Interviewer: The starting design is a 91-residue minibinder with this sequence: MTLEEAKELVRRHFEIVRRKLPGLLRELFERRLESLAAELLEFIDDDEGFDDYVLYIIRSAERYSGVRLSPEDFEEIRREIWEERDRALRQ

Its target is a DUF982 domain-containing protein from Mesorhizobium sediminum: MRNAAFQRPVTVLVGLGFPRSIASVREVFAYLEDVPRLLRDEVYHATCDACRDALTERCSPQEAHDVFVAYARRRGVLLDEPLATTGLRSQGQLVRT

How does the binder sit?

Designer: The structures, and whether a mutation helps, hurts or preserves binding, are all computed rather than measured. Binder residues V17, L24, F29, R32, L36 and I57 surround L16, on a target loop, while the binder's R32 and Y56 hydrogen-bond to the backbone of target G15. Further along helix 2, the binder's E39, E42 and F43 meet target L39, and E39 forms a salt bridge with target R75. This design is our first reference, the best so far against which a mutant is judged.

Interviewer: Following L24R and F43W, how does the binder compare with the reference?

Designer: It is predicted to bind comparably. L24 rests on target L16 and F18, whereas arginine only grazes target T97. Tryptophan at 43 keeps target L39 and adds L38. A loss and a gain may cancel, but neither is isolated, and the reference stays.

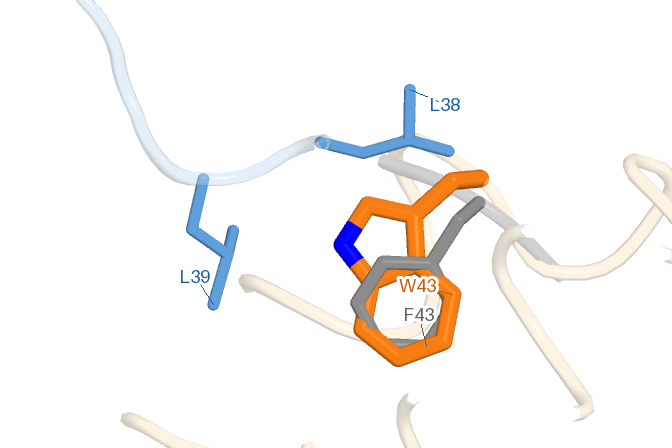
F43W beside target L38 and L39, with the old side chain gray, the new one orange and target residues blue. Here and below, any dashes link polar atoms that lie close in one sampled model; some don't hold up in repeat predictions, and the text doesn't count them.

Interviewer: How do E39Q and R63V change affinity?

Designer: They are predicted to lower it. Glutamine still touches target L39 but loses the salt bridge to R75. Valine removes an awkward like-charge approach to target R20, but also a salt bridge to D34. Either lost charge pair could account for the decline.

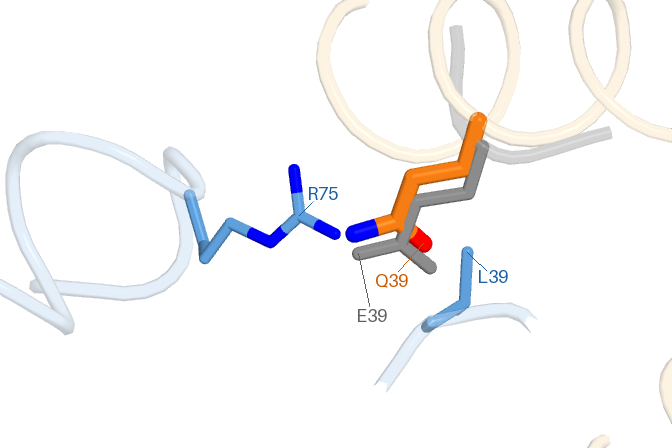
E39Q with target L39 and R75.

Interviewer: If F43I were made, would binding suffer?

Designer: No, predicted binding actually improves. Phenylalanine touches target L39, while isoleucine reaches both L38 and L39, and binder Y56 gains contact with target D34. Branched aliphatic side chains can mesh well with leucines. Tryptophan reaches the same pair, so shape may matter, though L24R clouds that comparison. F43I joins the reference.

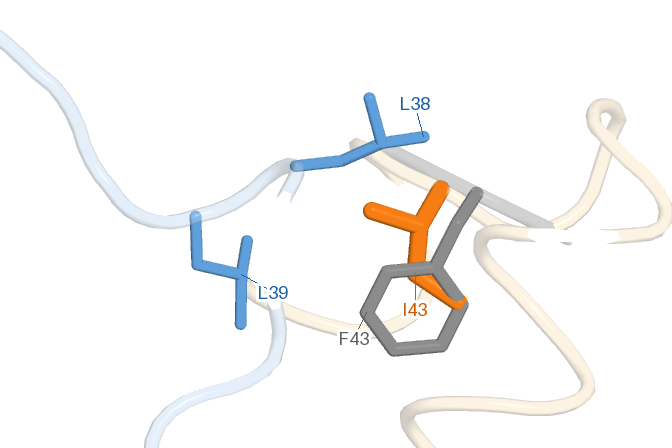
F43I with target L38 and L39.

Interviewer: With D52E, how does the binder compare?

Designer: Its modelled binding is about the same. Aspartate on helix 3 lies against target P36. The longer glutamate also reaches target R37, making a salt bridge and a backbone hydrogen bond. The cost of shedding water may offset those polar gains, and the mutation is not kept.

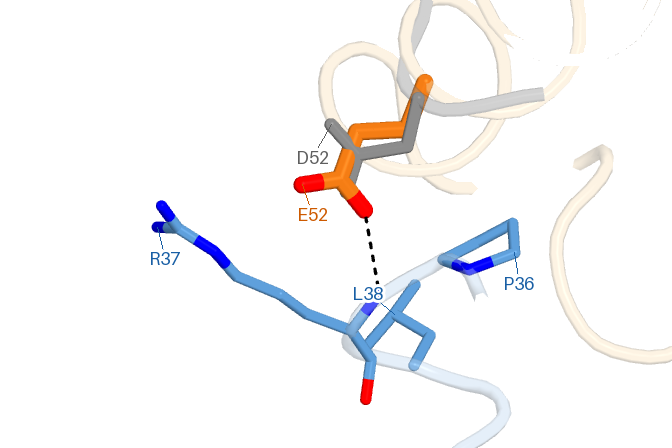
D52E with target P36, R37 and L38.

Interviewer: What does Y64F do to affinity?

Designer: It is expected to leave it unchanged. The ring stays on target F18 and trades P19 for Q93 and L94, while binder D52 leaves target P36. The hydroxyl seems dispensable, but the reference retains tyrosine.

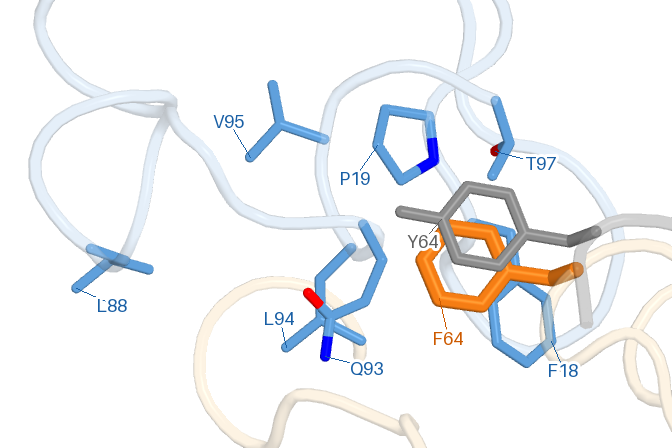
Y64F with target F18, P19, Q93 and L94.

Interviewer: Would binding suffer with F29Q?

Designer: Yes, it is predicted to suffer. Phenylalanine lies against target L16, but glutamine meets L13 instead. Binder L24 and R32 also lose target L16, although binder F14 and L28 pick it up. A polar amide probably makes a poorer wall for the pocket around that leucine.

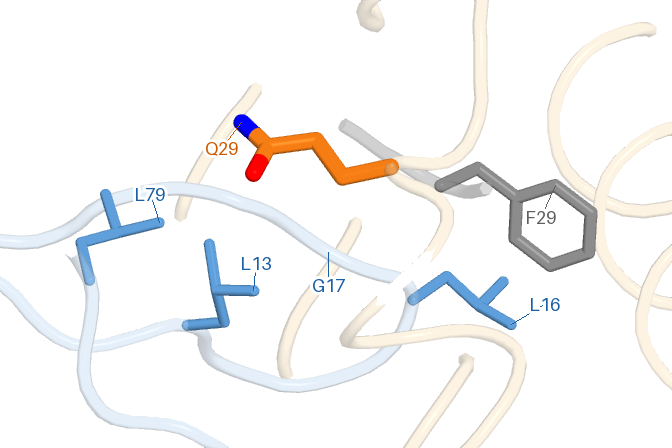
F29Q with target L13, L16 and G17.

Interviewer: And how does F29K compare with the reference?

Designer: It binds worse in the predictions. Lysine likewise exchanges target L16 for L13, and the pose shifts, bringing binder L25 onto target G17 and F18. Both polar replacements disturb the same pocket, which suggests that position 29 needs a hydrophobic side chain. F29 stays.

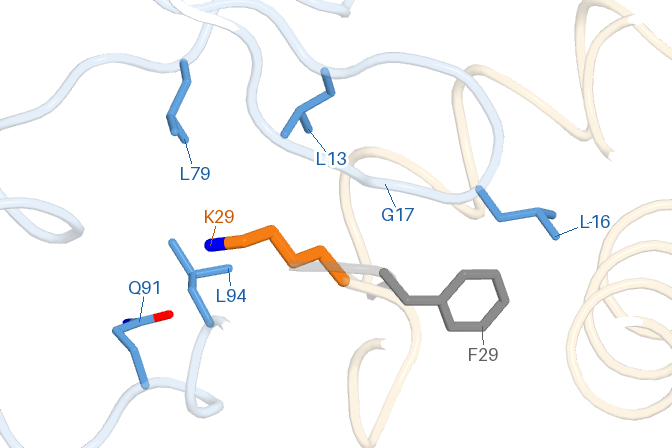
F29K with target L13, L16 and G17.

Interviewer: How does I57N change affinity?

Designer: Computed affinity is about unchanged. Asparagine keeps target L16 and adds G15. Binder L24 and R32 lose target L16, and binder E39 loses its bridge to target R75, so the contacts don't readily explain the tolerance. The reference keeps isoleucine.

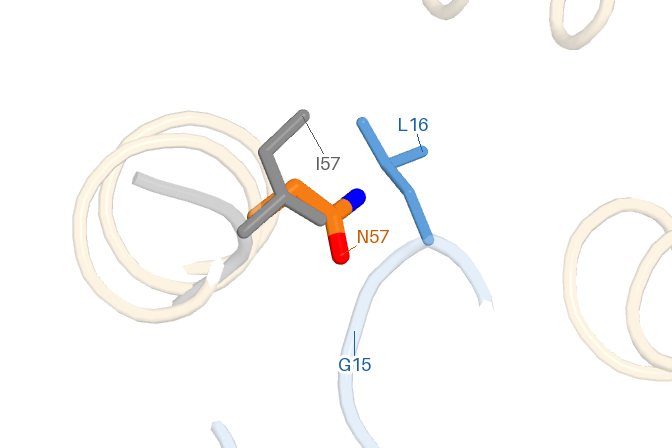
I57N with target G15 and L16.

Interviewer: If G49P were made, would binding suffer?

Designer: Yes, modelled binding weakens. Proline presses against target L38, which glycine hardly reaches. However, binder E42 loses a salt bridge to target R75, binder I43 leaves target L39, and binder D46 leaves target L38. A rigid ring in helix 3 may push this end of the interface out of place.

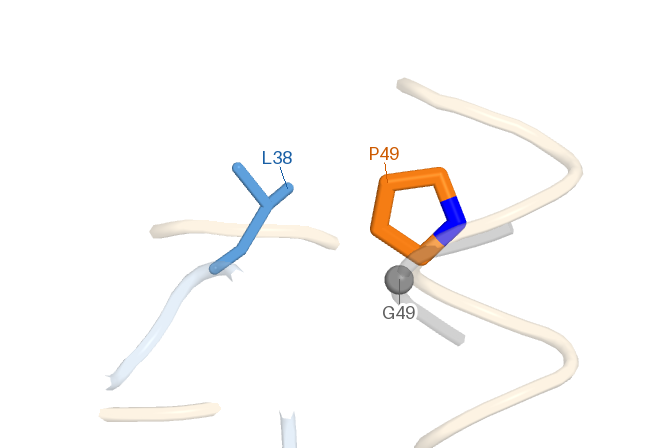
G49P with target L38.

Interviewer: Following E27A and E39F, how does the binder compare?

Designer: It is predicted to bind worse. Position 27 has no lasting target contact either way. Phenylalanine at 39 touches target P36 and L39 but cannot form the salt bridge to R75. Binder E42 loses its own bridge, and both E42 and I43 come off target L39. Bulk and lost charge at 39 are plausible causes, though E27A cannot be excluded.

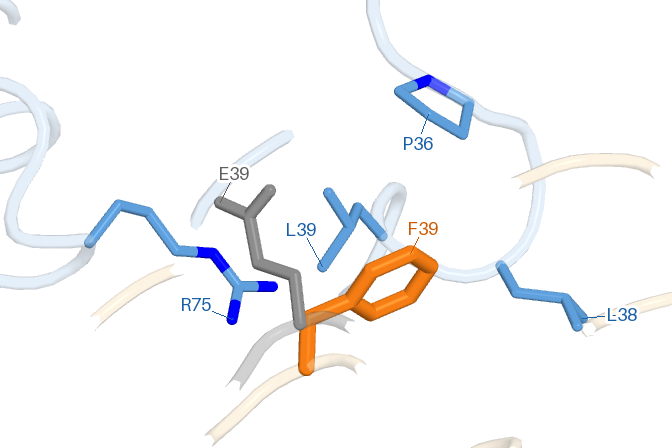
E39F with target P36, L38, L39 and R75.

Interviewer: How do V10A and E39D change affinity?

Designer: They are predicted to raise it. Aspartate holds target L39 and the R75 salt bridge with a shorter side chain, alanine gives up a faint touch on target L16, and binder D52 gains a hydrogen bond to the backbone of target R37. A shorter acid may let the surfaces settle together, but the credit belongs to the pair. Both are carried forward.

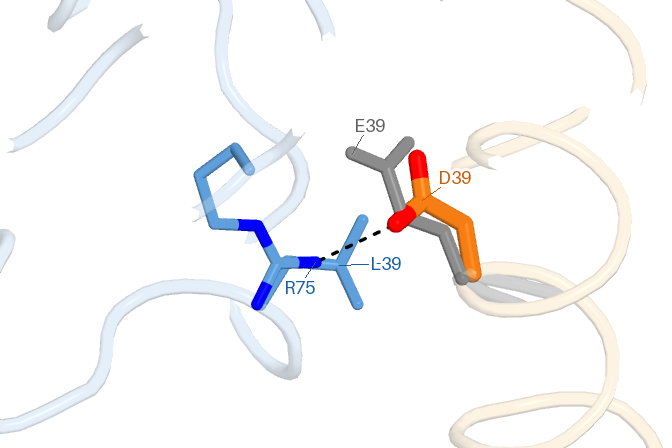
E39D with target L39 and R75.

Interviewer: Would G23S, D52E and Y64A together cost any binding?

Designer: No, it is expected to hold steady. Serine only brushes target F18, Q93 and L94. Glutamate adds packing against target R37, but aspartate already makes the same polar bonds in this reference. Alanine keeps target F18 and loses P19, suggesting that a large ring at 64 is not essential. The reference is unchanged.

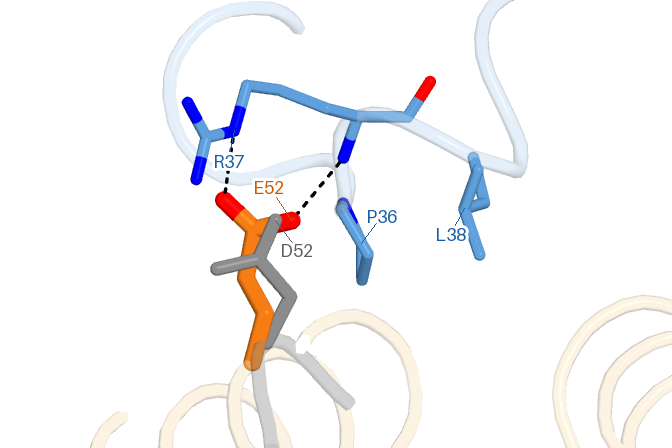
D52E with target P36, R37 and L38.

Interviewer: How does a mutant with G23I, G49Y and Y64Q compare?

Designer: Its predicted binding is far worse. Isoleucine settles on target F18 and tyrosine on target L38, while glutamine keeps target F18 but loses P19. Meanwhile binder E42 and I43 lose target L39, and E42's bridge to target R75 breaks. The resemblance to G49P suggests crowding at 49, although any of the three mutations could contribute.

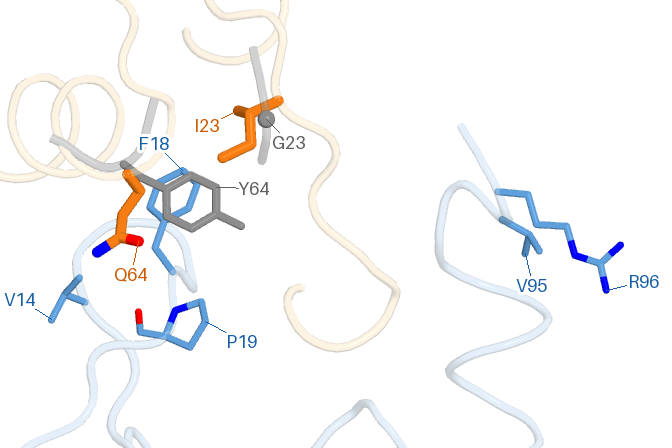
Y64Q and G23I with target V14, F18 and P19.

Interviewer: What do L21F, G23S and Y64A do to affinity?

Designer: They raise the computed affinity, and all three enter the reference. Phenylalanine at 21 skims target F18, where leucine has no stable contact. Serine also just skims it, alanine keeps target F18 without P19, and binder R32 loses target G17. The earlier mutant combining G23S and Y64A with D52E holds level, which points toward L21F, but the two also differ at 52. Such light contacts don't explain the gain.

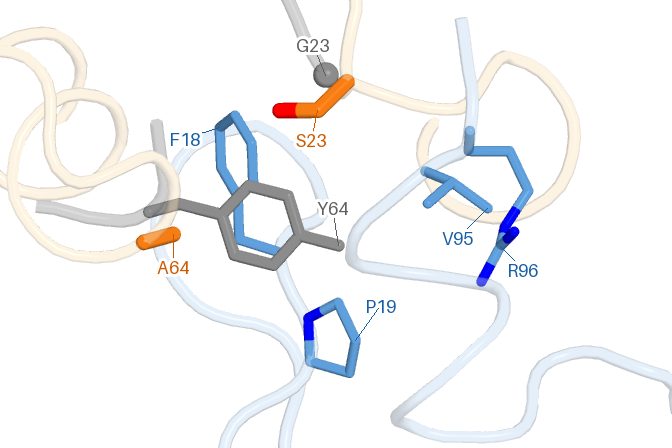
Y64A and G23S with target F18, P19, V95 and R96.

Interviewer: If S23A, L28I and L36A were made, would binding suffer?

Designer: Yes, the prediction is that it would. Position 23 remains at the fringe of target F18. Isoleucine at 28 keeps target L13 but swaps P19 for G17, and alanine at 36 no longer reaches target L16. Target V14 also passes from binder Y56 to S60. A gap in the leucine pocket is a likely cause, though not an isolated one.

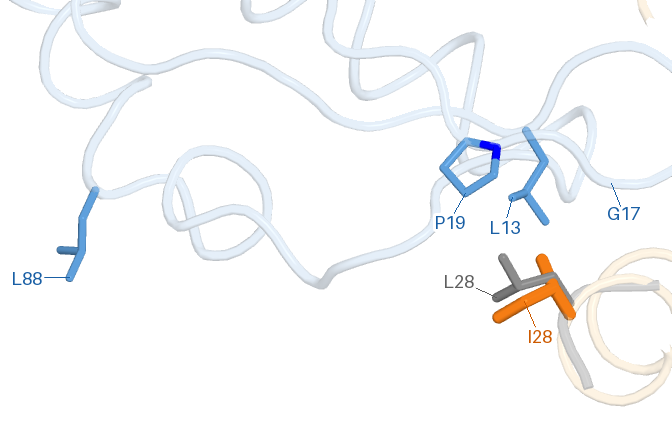
L28I with target L13, G17 and P19.

Interviewer: Following L24E, S35P and L36F, how does the binder compare?

Designer: It is predicted to bind far worse, and no reliable bound arrangement emerges. In the reference, L24 covers target L16, G17 and F18, S35 hydrogen-bonds to the backbone of target G76, and L36 touches target L16. With no new contacts to read, I can only infer that charge on a greasy patch, proline within helix 2 or extra bulk in the pocket could each do harm.

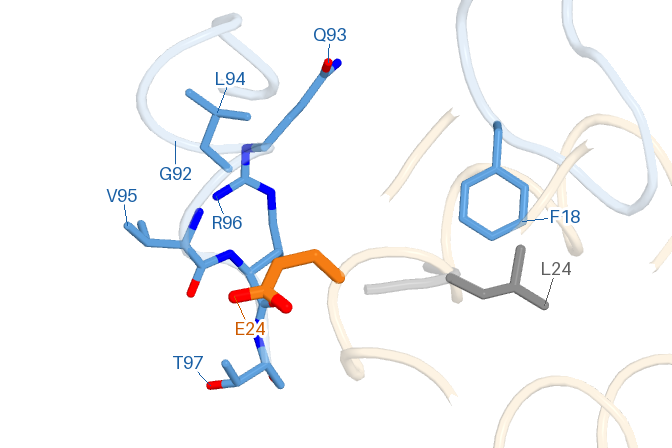
L24E, laid onto the reference's pose, with target F18 and G92 through T97.

Interviewer: How does S60I change affinity?

Designer: The predictions leave it about the same. Serine lightly touches target V14, G15 and F18, while isoleucine sits firmly on V14, G15 and D34. Binder R32 regains target G17, but binder Y56 loses target V14, so packing may simply be redistributed. Serine stays.

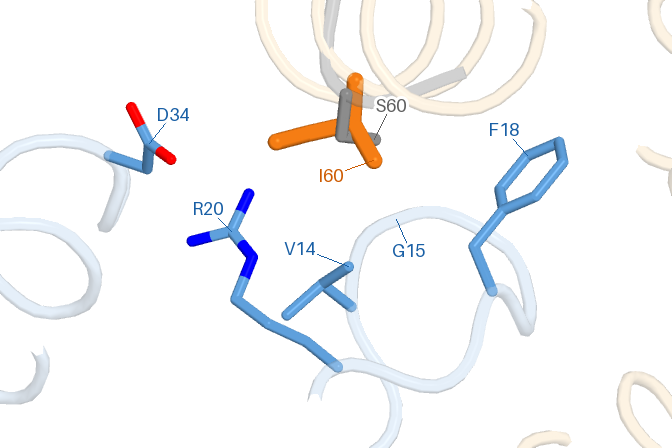
S60I with target V14, G15, F18 and D34.

Interviewer: Which design is best overall?

Designer: The one carrying V10A, L21F, G23S, E39D, F43I and Y64A. It is predicted to bind far better than the start, with a confidently modelled interface. Its sequence is: MTLEEAKELARRHFEIVRRKFPSLLRELFERRLESLAADLLEIIDDDEGFDDYVLYIIRSAERASGVRLSPEDFEEIRREIWEERDRALRQ

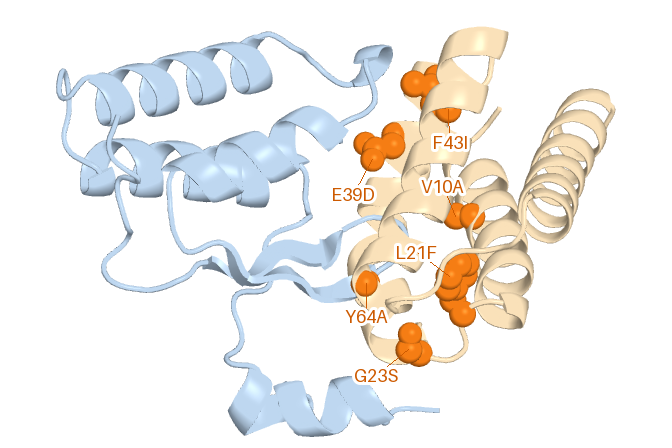
The whole final complex, with the target pale blue, the binder pale orange and side chains that differ from the start as orange spheres.

Interviewer: What does this target want from a binder?

Designer: The predictions favor a largely hydrophobic pocket around target L16, built from binder V17, L24, F29, L36 and I57, with binder R32 and Y56 bonding to the backbone of target G15. Polar replacements at 29 are disfavored, though 57 tolerates asparagine. Near target F18, binder position 64 can be as small as alanine, at least alongside S23.

At target L38, L39 and R75, they favor isoleucine at binder position 43 and acids at 39 and 42, with aspartate at 39 doing best in company with V10A. Glycine is the safest choice at 49. They argue against bulk at 39 or 49, and against combinations that hollow out the pocket or bring it charge and a helical proline. Extra contacts at 52 or 60 bring no clear predicted gain, so the priority is to keep both leucine patches seated together.